# Nanobody variants against a zebrafish ubiquitin-like domain

The target is the ubiquitin-like domain of Ubiquitin domain-containing protein 2 from Danio rerio.

Target sequence: CQLRLRLSTGRDLRLAVRTSDSVQQMKRRLQTQEGVAATSQRWFFSGRPLTDKMKLEELKISRDYVVQVIVSQPPT

Starting nanobody, numbered sequentially along the chain: QVQLQESGGGLVQAGGSLRLSCTTSGRTSSIIDISWFRQAPGEEREFVGAIFWDNGRTFYADSVKGRFTISRDNAKNTFYLQMNSLKTEDTAVYYCAALAFDAASGLWSDEYWGQGTQVTVSS

Computed backbone of the complex, before any changes:
Amino acid sequence: CQLRLRLSTGRDLRLAVRTSDSVQQMKRRLQTQEGVAATSQRWFFSGRPLTDKMKLEELKISRDYVVQVIVSQPPT
Amino acid sequence: QVQLQESGGGLVQAGGSLRLSCTTSGRTSSIIDISWFRQAPGEEREFVGAIFWDNGRTFYADSVKGRFTISRDNAKNTFYLQMNSLKTEDTAVYYCAALAFDAASGLWSDEYWGQGTQVTVSS
């Protein structure tokens, strides 16, 4: 399926994901597509930050919702 | 293992200011990001803003940009939400949340929430 994302730069995009994906796996897909390291990505949806262990199927994201992705420096 | 406690809520007139606090305890030295959210009765919880570990960089929702400021006091393990030019639409329960990085796994794996503090803005 396609997930709608809004990056902190204001850019909107779509990301191909599977319903069985964890947030970590989706971050890796975005890394491959856009070159942004997964550990630099902070994902927010439905009034909450998303942990890497959450799964897409548990988040109940409909086609019309947009996940906010804020890019910051990775932890060292 | 991280506990968050909001404080500073109350009743304020429109146009006024209020500062909320989020105090952390039991945290590891690697608690990294603090975010503020709010929820009005009958509405979905919405993002207000965040402060990130890397050098205190902040990011705000458009509805509060220019009016709200997030800061931190590392000596007291306390984060602040300064709310200026308050409007009746800002009435909500305000929550702080922590997203922690687990160095052993390399993951942003842990999420912690405070219990919320009520802010009421009267006209």

All structures and outcomes here are computed predictions, and binding has not been measured.

## L99F and E111K

Q: In the binder's CDR3, Leu99 rests against the target's Pro49 and Thr51, while Glu111 touches Pro49 and forms a salt bridge with target Arg48. What do L99F and E111K do together?

A: Predicted binding is much weaker, and the starting design remains the running best. The variant has no reliable placement on the target. Lysine probably repels Arg48 and phenylalanine may crowd the loop, but their effects cannot be separated.

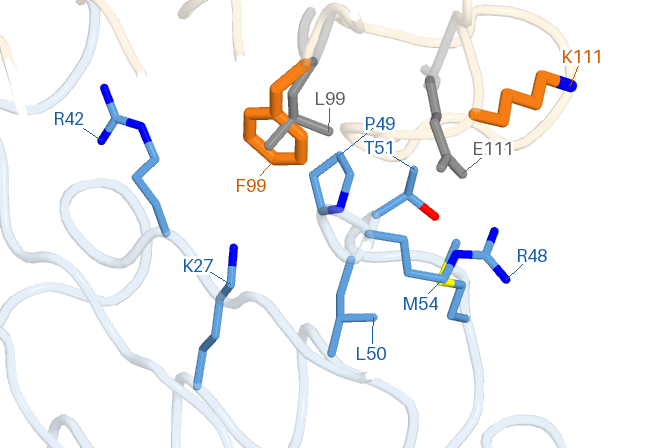
L99F and E111K on the earlier pose near target Arg48, Pro49 and Thr51, with old side chains gray, new ones orange and target residues blue. These views use one predicted model apiece and draw its polar contacts as dashes; the discussion ignores those that don't recur across predictions.

## F101Y and W108F

Q: Binder Phe101 and Trp108 both contact target Pro75. Trp108 also lies against target Arg42 and hydrogen-bonds to the Thr39 backbone and, through its own backbone, to Asp52. How do F101Y and W108F fare?

A: The pair is computed to be strongly unfavorable, leaving the binder's position uncertain. Keeping both residues aromatic is apparently not enough.

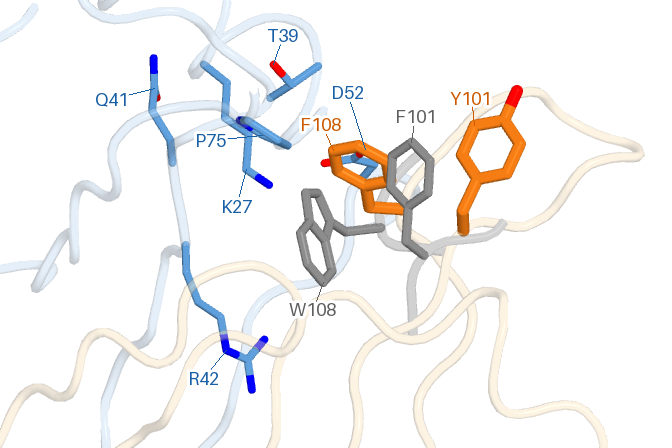
F101Y and W108F with target Thr39, Arg42, Asp52 and Pro75.

## D54N and L99N

Q: Asp54 in CDR2 hydrogen-bonds to target Ser72 and the Gln73 backbone, and binder Leu99 covers target Pro49 and Thr51. What follows from D54N with L99N?

A: This variant is expected to be a far weaker binder, and no dependable complex emerges. Losing the charge at 54, the hydrophobic surface at 99, or both could be responsible.

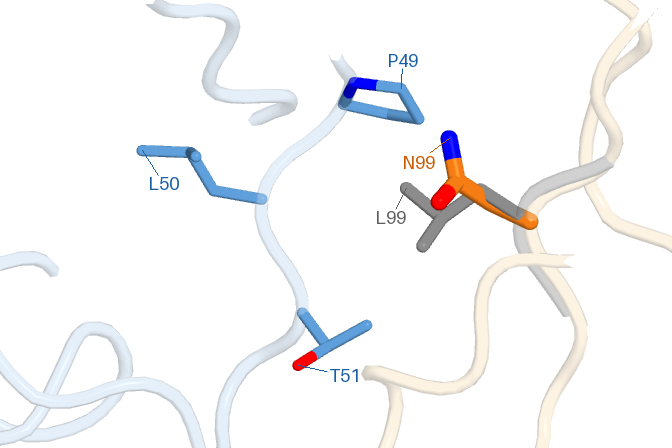
L99N on the earlier pose, beside target Pro49, Leu50 and Thr51.

## W108F

Q: Binder Trp108 reaches the target's Thr39, Arg42, Asp52 and Pro75. What does W108F do alone?

A: Predicted binding is far weaker, with no trustworthy pose. This mutation is therefore damaging even without F101Y. Tryptophan's large double ring probably fills the space between Arg42 and Pro75 in a way that a single ring cannot.

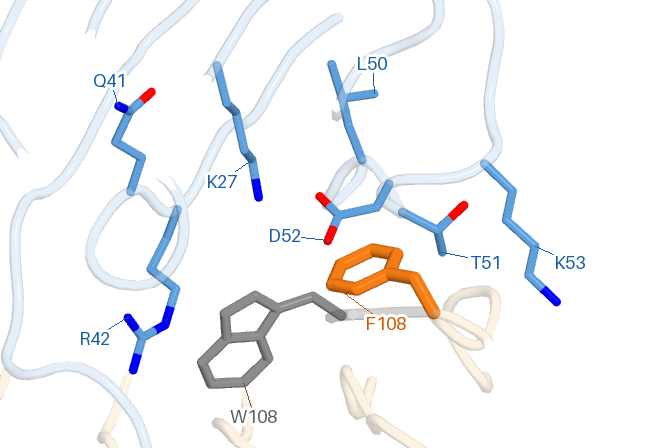
W108F on the earlier pose, near target Lys27, Arg42 and Asp52.

## G106P and D110N

Q: In CDR3, Gly106 only grazes target Thr39, and Asp110 has marginal contact with target Thr51. What is the effect of G106P with D110N?

A: Together they are computed to be highly unfavorable, and the binder cannot be placed with confidence. The old contacts do not explain this. Proline restricts the backbone far more than glycine, so it may distort the loop, though the lost charge could also matter.

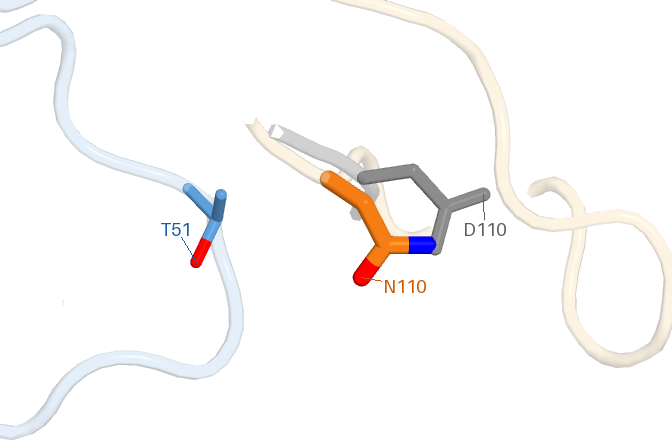
D110N on the earlier pose, next to target Thr51.

## F52M and W108Y

Q: Phe52 in CDR2 sits on the target's strand residues Arg42 and Ile70, and binder Trp108 meets Arg42 as well as target Thr39, Asp52 and Pro75. How do F52M and W108Y compare with the running best?

A: The variant is expected to be a much weaker binder, and its pose is unresolved. Flexible methionine and single-ring tyrosine each offer less flat surface than the residues they replace, which may loosen the fit around Arg42.

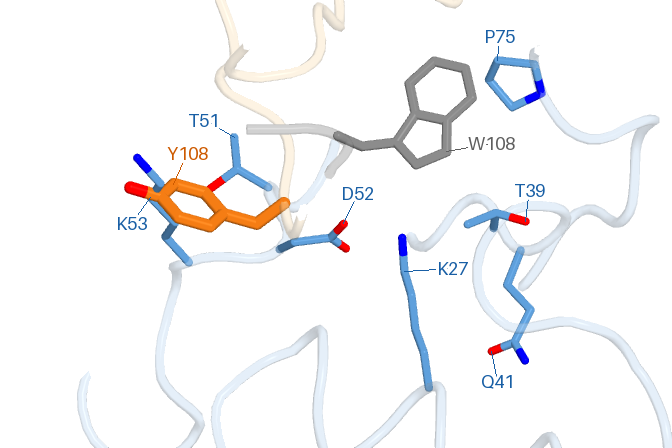
W108Y on the earlier pose, among target Thr39, Asp52 and Pro75.

## S109T

Q: Ser109 in CDR3 lies against target Lys53. What happens when S109T adds a methyl group?

A: Predicted binding is stronger, and this variant becomes the running best. Thr109 keeps the Lys53 contact, while binder Trp108 loses its hydrogen bond to target Thr39, suggesting that bond is dispensable. No new contact explains the gain, but threonine's branched side chain may steady the loop.

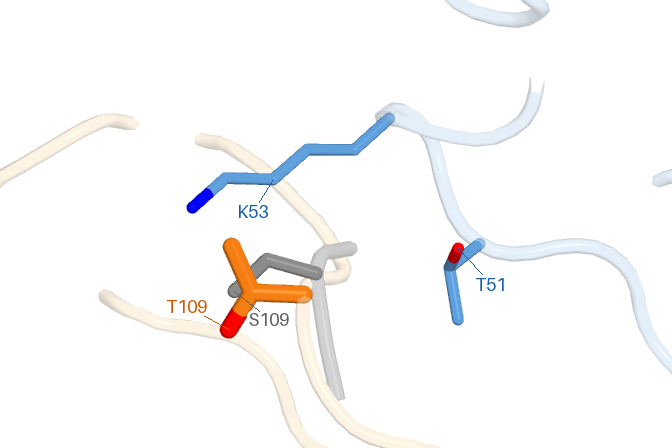
S109T with target Thr51 and Lys53.

## L107I

Q: Leu107 in CDR3 touches the target's helix residue Gln24 and loop residue Asp52. With Thr109 carried forward, what does L107I do?

A: The swap is computed to be very unfavorable and gives no reliable pose. Isoleucine matches leucine in size but branches closer to the backbone, so shape appears to matter here beyond hydrophobicity.

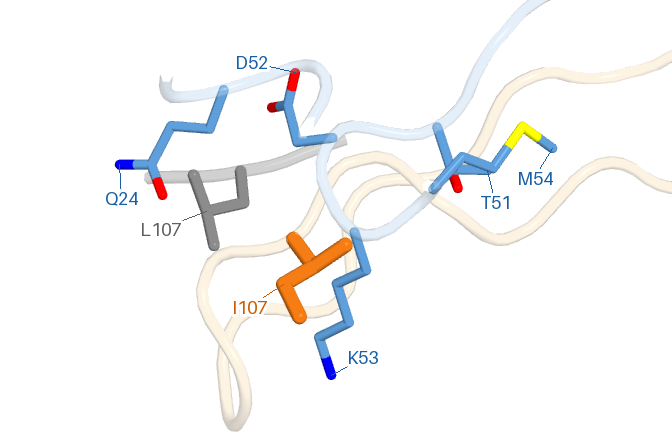
L107I on the earlier pose, near target Gln24, Asp52 and Lys53.

## F52W

Q: In the running best, Phe52 contacts target Arg42, Ile70 and Ser72. How does F52W change the prediction?

A: Predicted binding becomes much weaker, with no convincing arrangement of the two proteins. The larger ring may not fit between CDR2 and the target's strands.

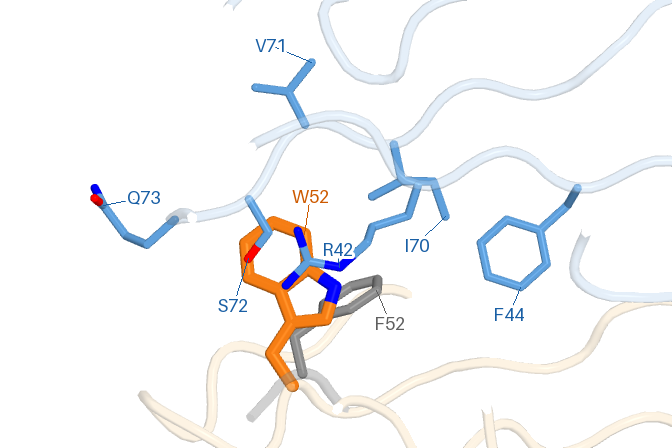
F52W on the earlier pose, facing target Arg42, Phe44, Ile70 and Ser72.

## A104V and L107E

Q: Binder Ala104 has no consistent target contact, whereas Leu107 leans on target Gln24 and Asp52. What comes of A104V with L107E?

A: A far weaker binder is expected, and its contacts cannot be assigned. Glutamate would bring a negative charge near Asp52 and remove leucine's hydrophobic shape. That is a plausible cause, although valine may contribute.

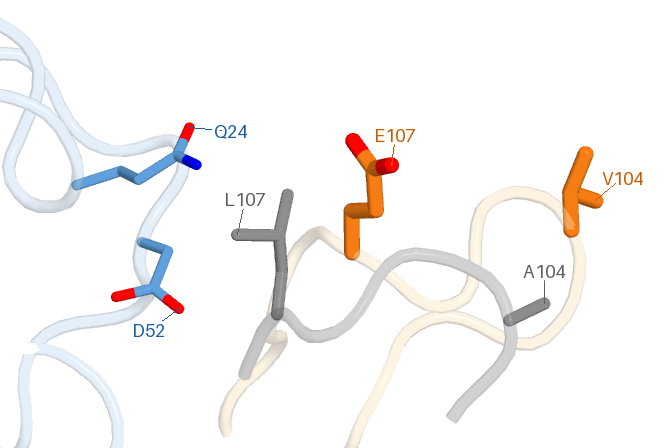
A104V and L107E on the earlier pose, with target Gln24 and Asp52.

## L107F

Q: L107F puts an aromatic ring where binder Leu107 meets target Gln24 and Asp52. How does it fare?

A: It is computed to be strongly unfavorable, and the binding geometry is uncertain. Phenylalanine is hydrophobic but bulkier and flatter, which again suggests a site suited to leucine's shape.

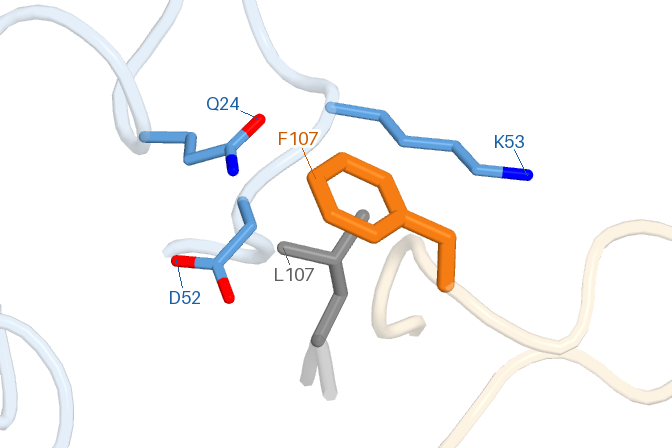
L107F on the earlier pose, beside target Gln24, Asp52 and Lys53.

## S35I and A97L

Q: Ser35 in CDR1 just brushes target Phe44, and Ala97 in CDR3 touches target Pro49. What do the larger side chains of S35I and A97L bring?

A: Predicted binding is weaker. Ile35 now sits against Phe44 and Leu97 keeps the Pro49 contact. Elsewhere, binder Leu99 parts from target Thr51, binder Trp113 parts from Pro49, and binder Arg57 loses its hydrogen bond to target Val71. The added bulk may improve one spot while nudging the rest of the interface apart.

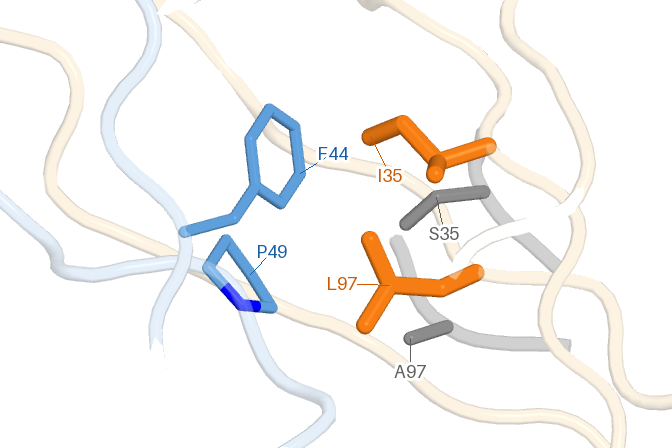
S35I and A97L with target Phe44 and Pro49.

## R57G and W108F

Q: Arg57 in CDR2 hydrogen-bonds to the backbone of target Val71, and binder Trp108 engages target Arg42, Asp52 and Pro75. What results from R57G with W108F?

A: This variant is expected to be a much weaker binder and lacks a credible pose. W108F was damaging alone and could account for that, so the effect of R57G remains unknown.

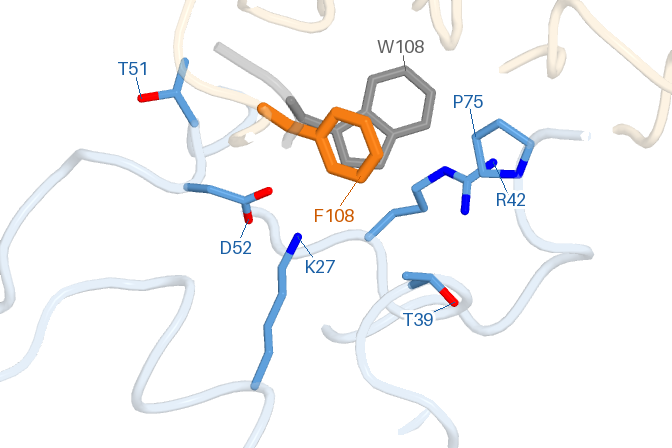
W108F on the earlier pose, among target Thr39, Arg42, Asp52 and Pro75.

## W108E

Q: Binder Trp108 lies against target Arg42 and Pro75, with its backbone bonded to target Asp52. What happens when W108E introduces a negative charge?

A: Predicted binding is far weaker, and the complex is poorly defined. Glutamate could in principle pair with Arg42, but it probably cannot replace the broad ring, and Asp52 may repel it.

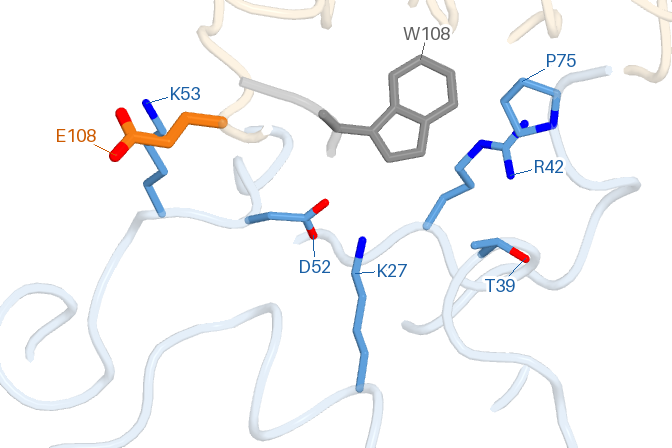
W108E on the earlier pose, near target Lys27, Arg42, Asp52 and Pro75.

## I32L and A104S

Q: Neither Ile32 in CDR1 nor Ala104 in CDR3 makes lasting contact with the target. What do I32L and A104S do?

A: The pair is computed to be favorable, and both join S109T in the running best. Neither new residue holds a target contact, so contacts do not explain the gain. An indirect effect on loop shape is possible, from either mutation or both.

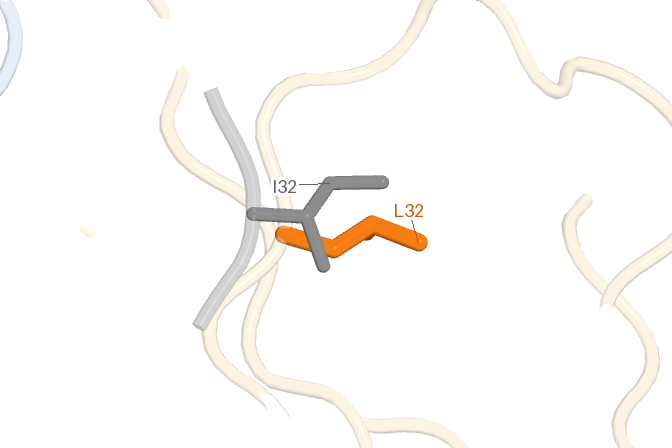
I32L, with no target residue close enough to be drawn.

## L107N

Q: Leu107 of the new running best still touches target Gln24 and Asp52. How does the polar side chain of L107N fare beside these polar neighbors?

A: The result is expected to be a far weaker binder, with no dependable placement. Leucine probably fits against the carbon portions of those neighbors, a role that the more polar asparagine would fill poorly.

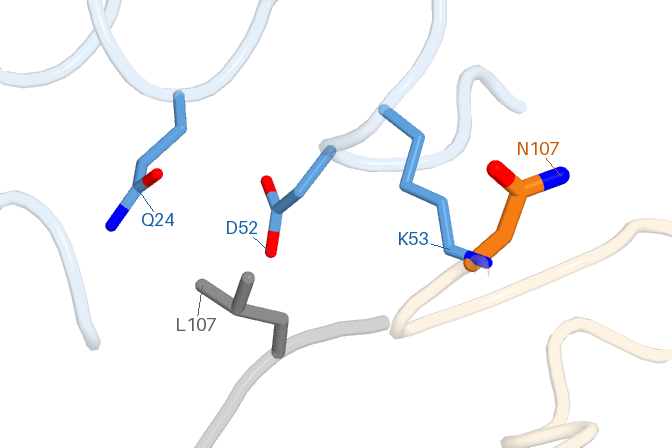
L107N on the earlier pose, with target Gln24, Asp52 and Lys53.

## L99S

Q: Binder Leu99 now spans the target's loop residues Pro49, Leu50 and Thr51. What does L99S change?

A: Predicted binding is much weaker. Ser99 retains only a glancing contact with Thr51. Binder Arg45, Asp54 and Ala97 also lose their packing against target Gly47, Gln73 and Pro49, respectively. Leucine's hydrophobic bulk likely helps seat the wider interface.

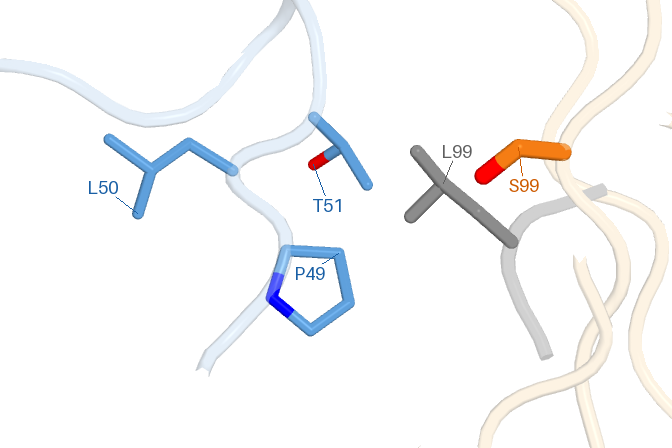
L99S with target Pro49, Leu50 and Thr51.

## F101M and E111Q

Q: Binder Phe101 rests on target Pro75, and binder Glu111 forms a salt bridge with target Arg48. What is the outcome of F101M with E111Q?

A: The combination is computed to be highly unfavorable, and no reliable pose results. Methionine gives up the ring against proline, and neutral glutamine cannot form a salt bridge. Either loss could be responsible.

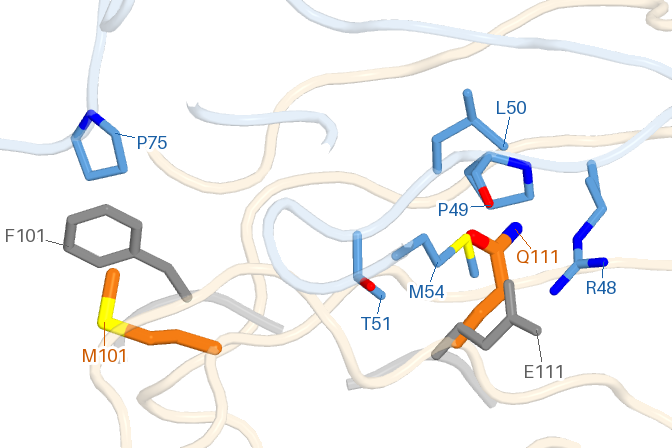
F101M and E111Q on the earlier pose, near target Arg48, Pro49 and Pro75.

## The overall best: I32L, A104S and S109T

With these three mutations, the design is expected to be a much stronger binder than the start. Its interface is predicted with moderate confidence.

Final sequence: QVQLQESGGGLVQAGGSLRLSCTTSGRTSSILDISWFRQAPGEEREFVGAIFWDNGRTFYADSVKGRFTISRDNAKNTFYLQMNSLKTEDTAVYYCAALAFDASSGLWTDEYWGQGTQVTVSS

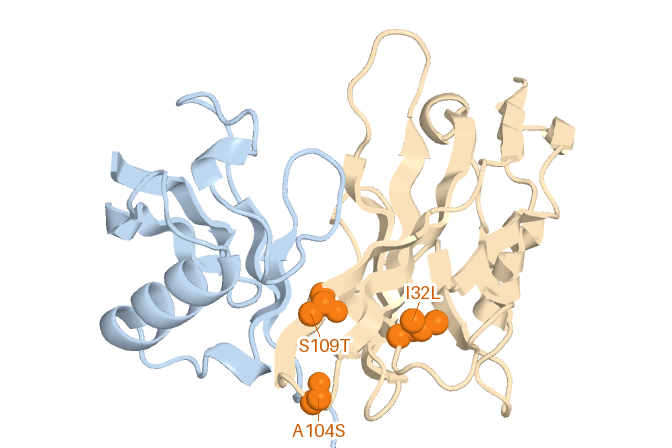
The whole final complex, with the target pale blue, the binder pale orange and the side chains from I32L, A104S and S109T as orange spheres.

## What this target wants from a binder

The predictions favor closely fitted hydrophobic side chains, and single mutations give the clearest evidence at four binder positions. In CDR3, these are tryptophan at 108 against target Arg42 and Pro75, leucine at 107 against target Gln24 and Asp52, and leucine at 99 along target Pro49 to Thr51. In CDR2, phenylalanine at 52 suits the target's strands better than tryptophan does. Threonine is also favored over serine at 109, beside target Lys53, while binder Leu32 and Ser104 are supported only as a pair.

Around this core, the binder's aromatic Phe37, Phe47, Phe59 and Trp113 cover the target surface that includes Phe44, Pro49 and Ile70, and binder Trp53 and Phe101 meet target Pro75. The binder's acidic Asp33 and Glu111 pair with target Arg42 and Arg48. The modelled complex supports keeping these residues, although none is tested alone.

The predictions argue against replacing Trp108 with a smaller side chain, reshaping Leu107 even subtly, making position 99 small and polar, or enlarging Phe52. Adding bulk at both 35 and 97 is also disfavored, as are the combinations that remove Glu111's negative charge or pair G106P with D110N.